A phenylalanine sits on one strand of a bacterial EndoU nuclease domain-containing protein from Bacillota, offering its flat, nonpolar ring to a binding partner. Nearby are a tyrosine, several glycine-containing loops and a helix with charges of both signs. The binder considered here is a nanobody, with residues numbered sequentially along each chain rather than by an antibody scheme. No binding has been measured: every structure and outcome described is a computed prediction.

The target sequence: MDAGGRWQKFVTNSKSQVNKWVEEGLRSGKAQFLPNNQDGSYKIITDLGETIGTRGETKIQTIVGGDGMIWTSYPIK

The starting nanobody: QVQLVESGGGLVQAGGSLRLSCAASGRGVIILSMGWFRQAPGKERDIVAAITMDAGITYYADSVKGRFTISRDNAKNTVYLQMNSLKPEDTAVYYCNARWRYDSSTELKGSWGQGTQVTVSS

In the starting model, the binder's CDR2 gathers A50, T52, I57 and Y59 around that phenylalanine, target F33. Along the target helix, binder L32 rests against E23 and L26, while binder D54 and R101 form salt bridges with R27 and E23, respectively. Framework residues reach the target's Y42 and its loops. Each variant is compared with the baseline, the best design up to that point, which is initially this one.

Against the baseline, Y59->I is predicted to leave the nanobody a far poorer binder. The tyrosine, in CDR2, touches target F33, L34, P35 and Y42, and with isoleucine the complex cannot be placed with confidence. Isoleucine is nonpolar but shorter and branched near the backbone, so greasiness alone appears insufficient to replace tyrosine on this patch.

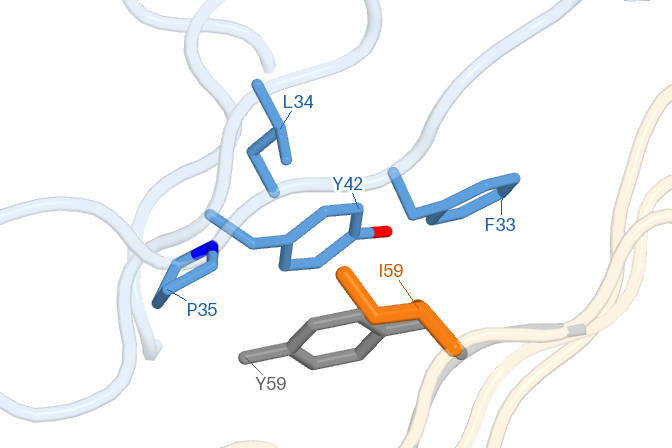
Y59->I laid onto the baseline pose near target F33, L34, P35 and Y42, with the old side chain gray, the new one orange and target residues blue. Here and below, any dashes link polar atoms that lie close in one sampled model; the text follows the consensus of the predictions, so the two can differ.

Variant Y59->F brings a large predicted loss of affinity. Phenylalanine keeps the ring that lies against target F33 and Y42 and drops only the hydroxyl, yet no reliable binding arrangement emerges. The hydroxyl may matter, but it has no identified hydrogen bond to the target, so the contacts do not explain this sensitivity.

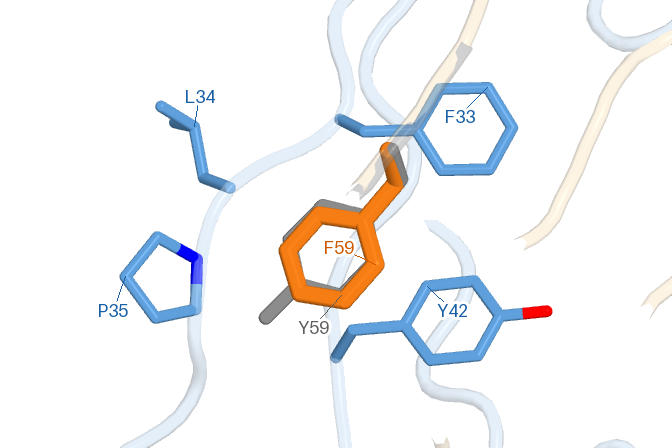
Y59->F laid onto the baseline pose, beside target F33, L34, P35 and Y42.

Once T58->D is in the sequence, affinity is expected to be much lower. This CDR2 threonine only grazes target F33, but the aspartate variant has no dependable pose. Direct contact accounts for little here. One possibility is that replacing a strand-favoring residue with a charged one unsettles its neighbors, binder I57 and Y59.

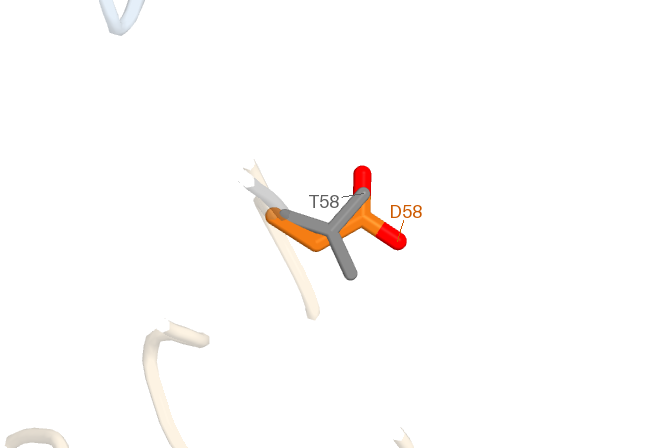
T58->D laid onto the baseline pose, with no target residue close enough to be drawn.

In the A55->P variant, the binder's modelled hold on the target is far weaker. The alanine, also in CDR2, just brushes target R27, S28 and G29, and with proline the docking becomes uncertain. Proline restricts the backbone and removes an amide hydrogen, which could distort the turn that presents binder D54 to target R27.

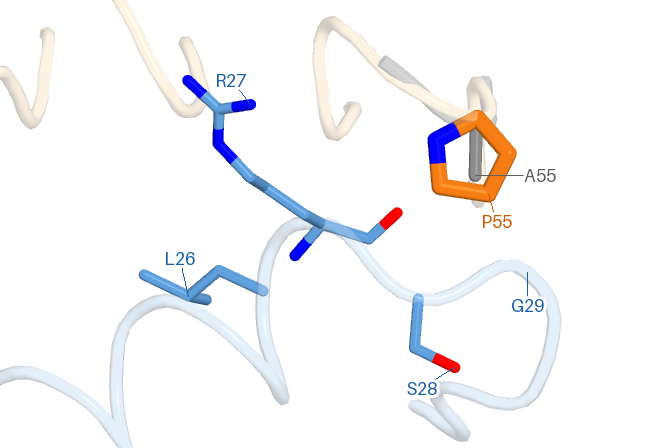
A55->P laid onto the baseline pose, near target L26, R27, S28 and G29.

Y59->P is predicted to make a much worse binder than the baseline. The tyrosine's contacts with target F33, L34, P35 and Y42 give way to a complex with no settled geometry. Proline cannot cover the same surface, and it probably disturbs the binder's strand as well.

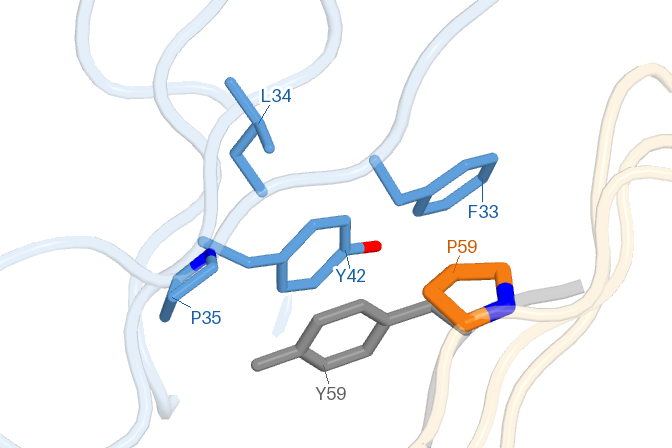
Y59->P laid onto the baseline pose, with target F33, L34, P35 and Y42.

For variant D54->E, the prediction is a steep drop in affinity. The CDR2 aspartate forms a salt bridge with target R27, and although glutamate keeps the charge, the variant cannot be docked convincingly. An extra methylene may be awkward in this particular baseline, but the contacts give no clear cause.

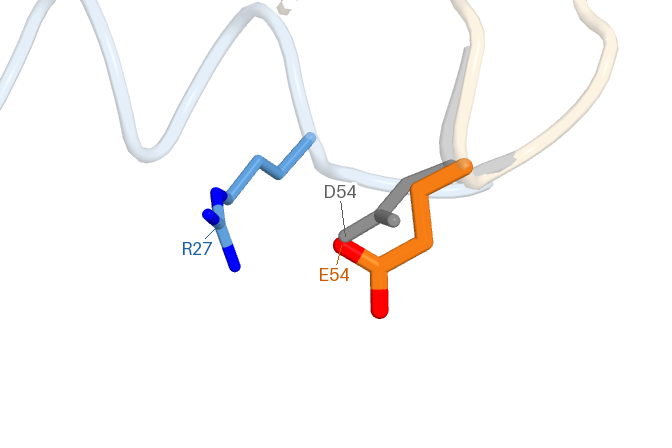
D54->E laid onto the baseline pose, next to target R27.

With Y59->S in place, computed affinity is far lower. Serine offers a hydroxyl without the ring that spans the target patch from F33 to Y42, and no trustworthy pose results. Taken with isoleucine, phenylalanine and proline, this suggests that the position needs the whole tyrosine, with its ring, reach and polar tip together.

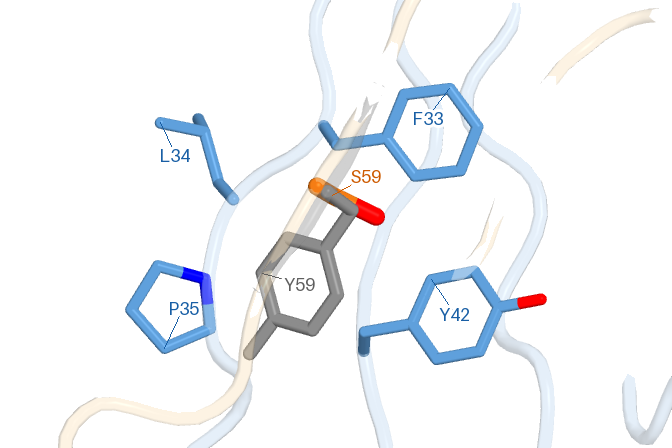
Y59->S laid onto the baseline pose, facing target F33, L34, P35 and Y42.

In the L32->V variant, the predicted grip on the target weakens sharply. The CDR1 leucine leans on target E23 and L26, whereas the valine variant finds no well-defined place on the target. Valine is one carbon shorter and branches earlier, so it plausibly fits the helix surface less well despite its similar chemistry.

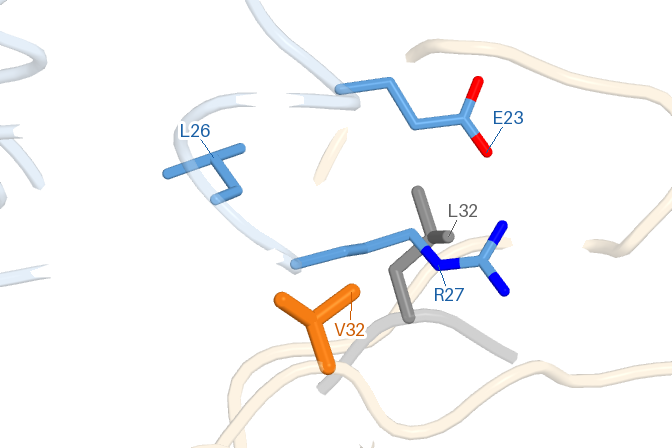
L32->V, shown with target E23, L26 and R27.

Relative to the baseline, T52->V is expected to leave the nanobody a far poorer binder. The CDR2 threonine contacts target F33, and with valine the pose is no longer credible. The two side chains are nearly the same shape, and a methyl should suit an aromatic neighbor. The lost hydroxyl may support the binder's own loop, though the target contacts cannot show this.

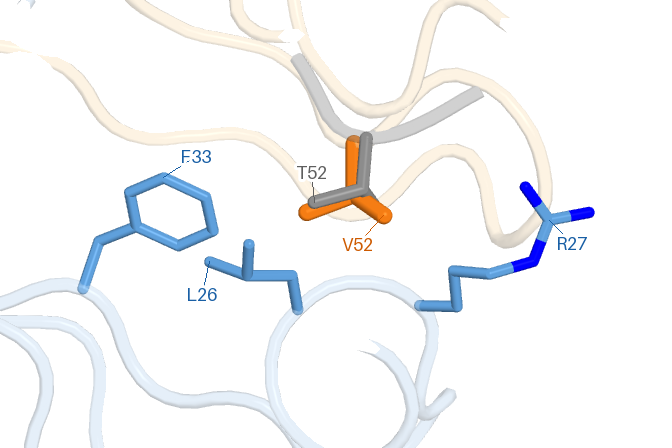
T52->V, shown with target L26, R27 and F33.

Variant S33->L gives a large predicted gain in affinity. The binder's CDR1 serine makes no consistent contact, while leucine reaches target F33 and I44, and binder A50 now also meets target Y42. A likely reading is that leucine fills a nonpolar space that the small, polar serine leaves open. This edit is carried forward into a new baseline.

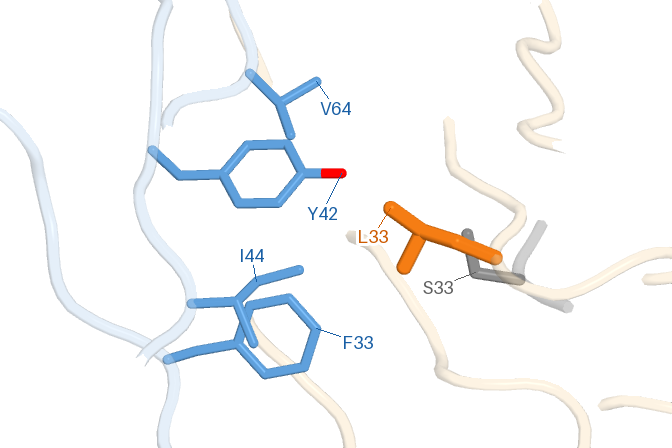
S33->L, shown with target F33, Y42, I44 and V64.

Once A50->K is introduced, affinity is predicted to fall far below the new baseline. The CDR2 alanine sits against target F33 and Y42, and the lysine variant yields no confidently modelled complex. A long, charged side chain probably finds neither room nor a compensating charge beside these two rings.

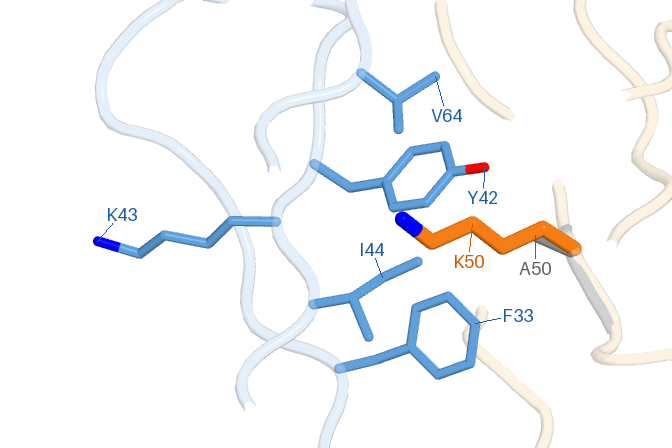
A50->K laid onto the baseline pose, near target F33, Y42, K43, I44 and V64.

In the L32->W variant, the binder's computed hold is weaker. Tryptophan keeps the leucine's current contacts with target E23, L26 and R27 and adds I70. In CDR3, binder T106 gains a hydrogen bond to target S16, and binder L108 meets target N19. These added contacts do not explain a loss, but with valine also disfavored, leucine's particular size and shape seem to suit the helix.

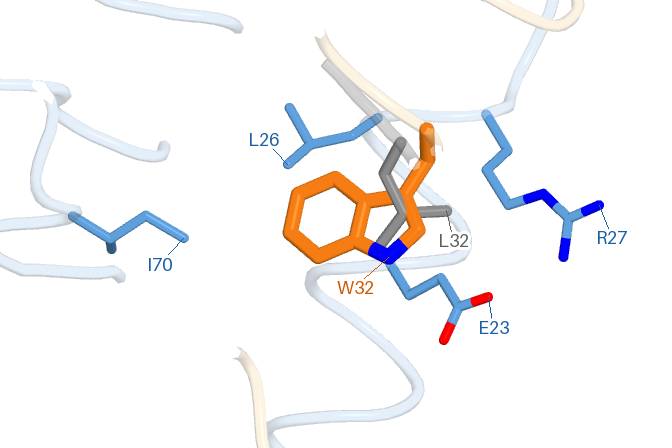
L32->W, shown with target E23, L26, R27 and I70.

Against the baseline, K109->R is predicted to leave binding essentially unchanged. Neither side chain at this CDR3 position maintains contact with the target. Exchanging one positive residue for another away from the contact surface would be expected to do little, and the baseline keeps its lysine.

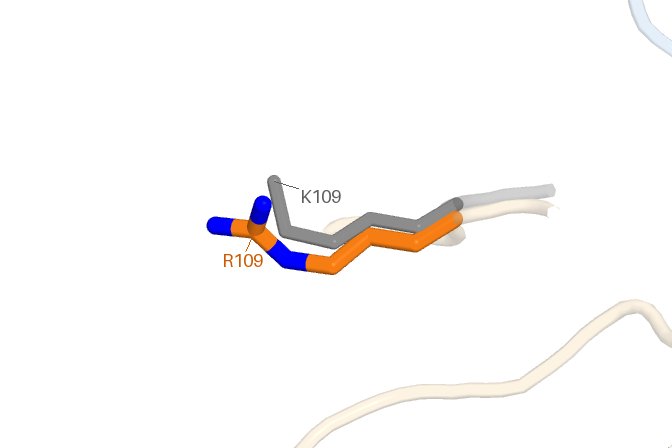
K109->R, with no target residue near enough to be drawn.

Variant I57->V comes out near parity in predicted affinity. The CDR2 isoleucine touches target G29, A31 and F33, and valine retains G29 and F33 while giving up A31. The contact made by the extra carbon therefore seems dispensable. With nothing gained, isoleucine stays.

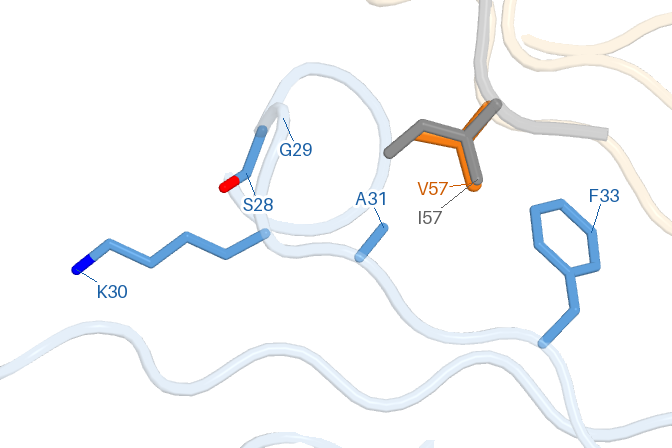
I57->V, shown with target S28, G29, K30, A31 and F33.

Once L33->I is in the binder, expected affinity is about the same. Isoleucine still meets target F33 but trades target I44 for W71. Binder T106 gains a hydrogen bond to target S16, while binder A50 loses target Y42 and binder I57 loses target A31. The position appears to accept either isomer, perhaps because both supply similar nonpolar bulk. Leucine is retained.

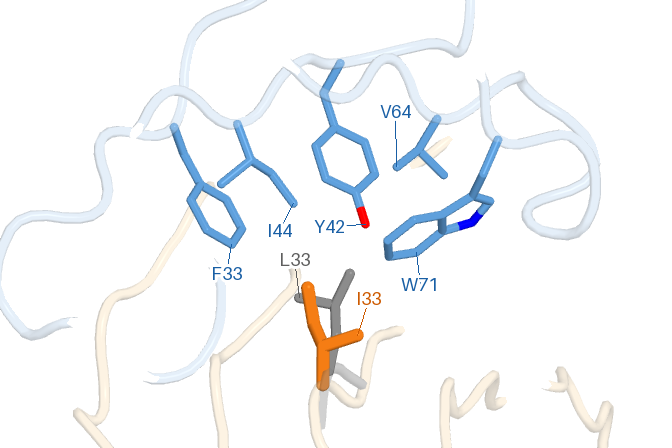
L33->I, shown with target F33, Y42, I44, V64 and W71.

In the R99->L variant, the modelled hold on the target is stronger. The CDR3 arginine, which touches target I70 in the starting design, has no persistent partner in the current baseline. Leucine settles against target Y42, V64 and G66, and the pose shifts. Binder L33 gains target L26 and Y42, binder F37 moves from target G66 to G40, and binder D46 and I47 both leave G40.

The gain plausibly comes from replacing a charge that has no target partner with a compact side chain suited to a nonpolar surface, although the repositioning may also contribute. The edit joins S33->L in the baseline.

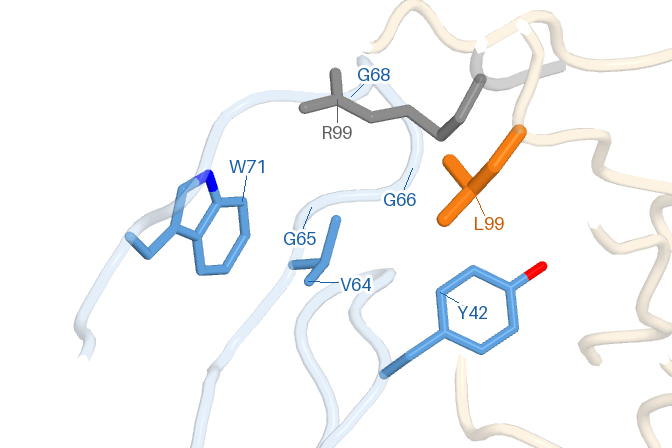
R99->L, shown with target Y42, V64, G65, G66, G68 and W71.

Against this baseline, D54->E is predicted to leave the nanobody about as good a binder as before. Glutamate preserves the salt bridge to target R27, and framework R45 gains one to target D39. The same edit is heavily penalized in the starting design, so its effect depends on context. Perhaps an interface anchored by the two added leucines can absorb a small change that the original cannot. Aspartate is kept.

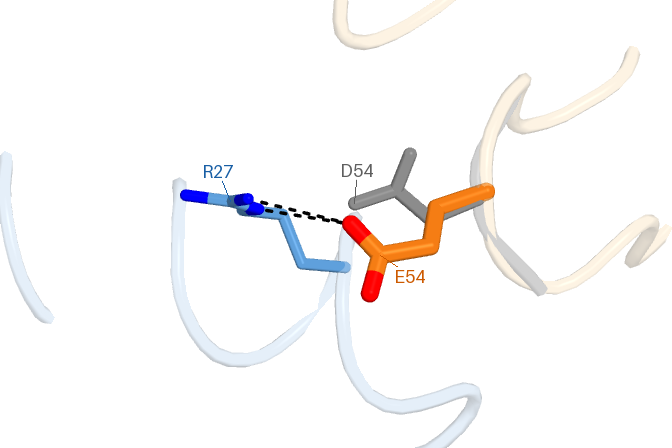
D54->E, shown with target R27.

Variant T106->V shows no appreciable change in predicted affinity. In this baseline the CDR3 threonine rests against target K20 and no longer forms its starting hydrogen bond to S16. Valine touches both residues, while binder L108 loses target N19. The hydroxyl seems to contribute little in this pose, and the edit is not adopted.

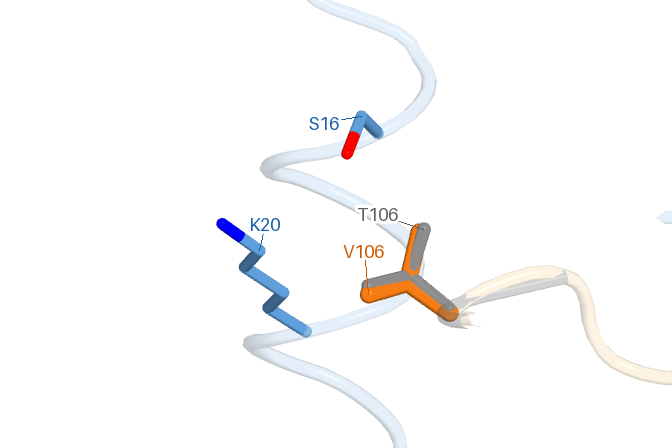
T106->V, shown with target S16 and K20.

The best design overall carries S33->L and R99->L. It is predicted to bind far better than the starting nanobody, and its interface is modelled with confidence.

The final sequence: QVQLVESGGGLVQAGGSLRLSCAASGRGVIILLMGWFRQAPGKERDIVAAITMDAGITYYADSVKGRFTISRDNAKNTVYLQMNSLKPEDTAVYYCNALWRYDSSTELKGSWGQGTQVTVSS

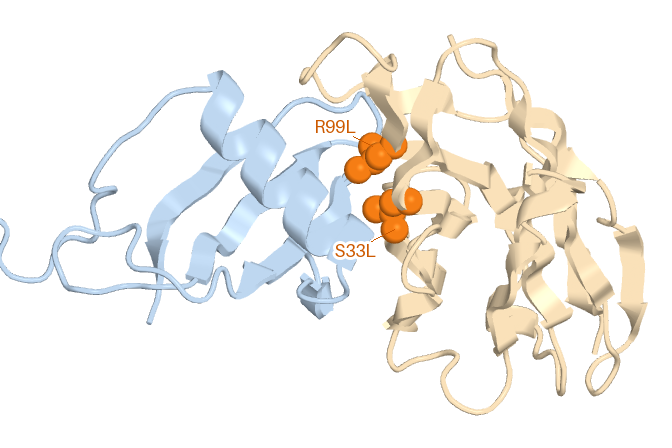
The whole final complex, with the target pale blue, the binder pale orange and the side chains that differ from the start as orange spheres.

The predictions favor a binder that covers the target's nonpolar surface around L26, F33, Y42 and V64 with medium-sized aliphatic side chains. Binder position 33 does well with leucine, or with isoleucine where that is tested, and position 99 prefers leucine to arginine. Around them, the models favor tyrosine at 59 against target F33 and L34, a small alanine at 50 beside target Y42, threonine at 52 and leucine at 32 along the helix.

Polar contacts complete the modelled interface. An acidic residue at binder 54 pairs with target R27, aspartate being the safer choice across backgrounds, and binder R101 pairs with target E23. Binder N97 hydrogen-bonds to target Y42 and the backbone of G66, while binder R45 and G110 make backbone hydrogen bonds with target G40 and D67, respectively. None of these last four binder positions is tested by an edit.

Conservative changes at binder 57, 106 and 109 appear tolerated. The predictions argue against lysine at 50, proline at 55, aspartate at 58, valine at 52, valine or tryptophan at 32, and every replacement tried for Y59, though most of these are tested only in the starting design. The computed gains come where a polar or charged residue with no lasting target contact gives way to a leucine that meets the target's hydrophobic surface.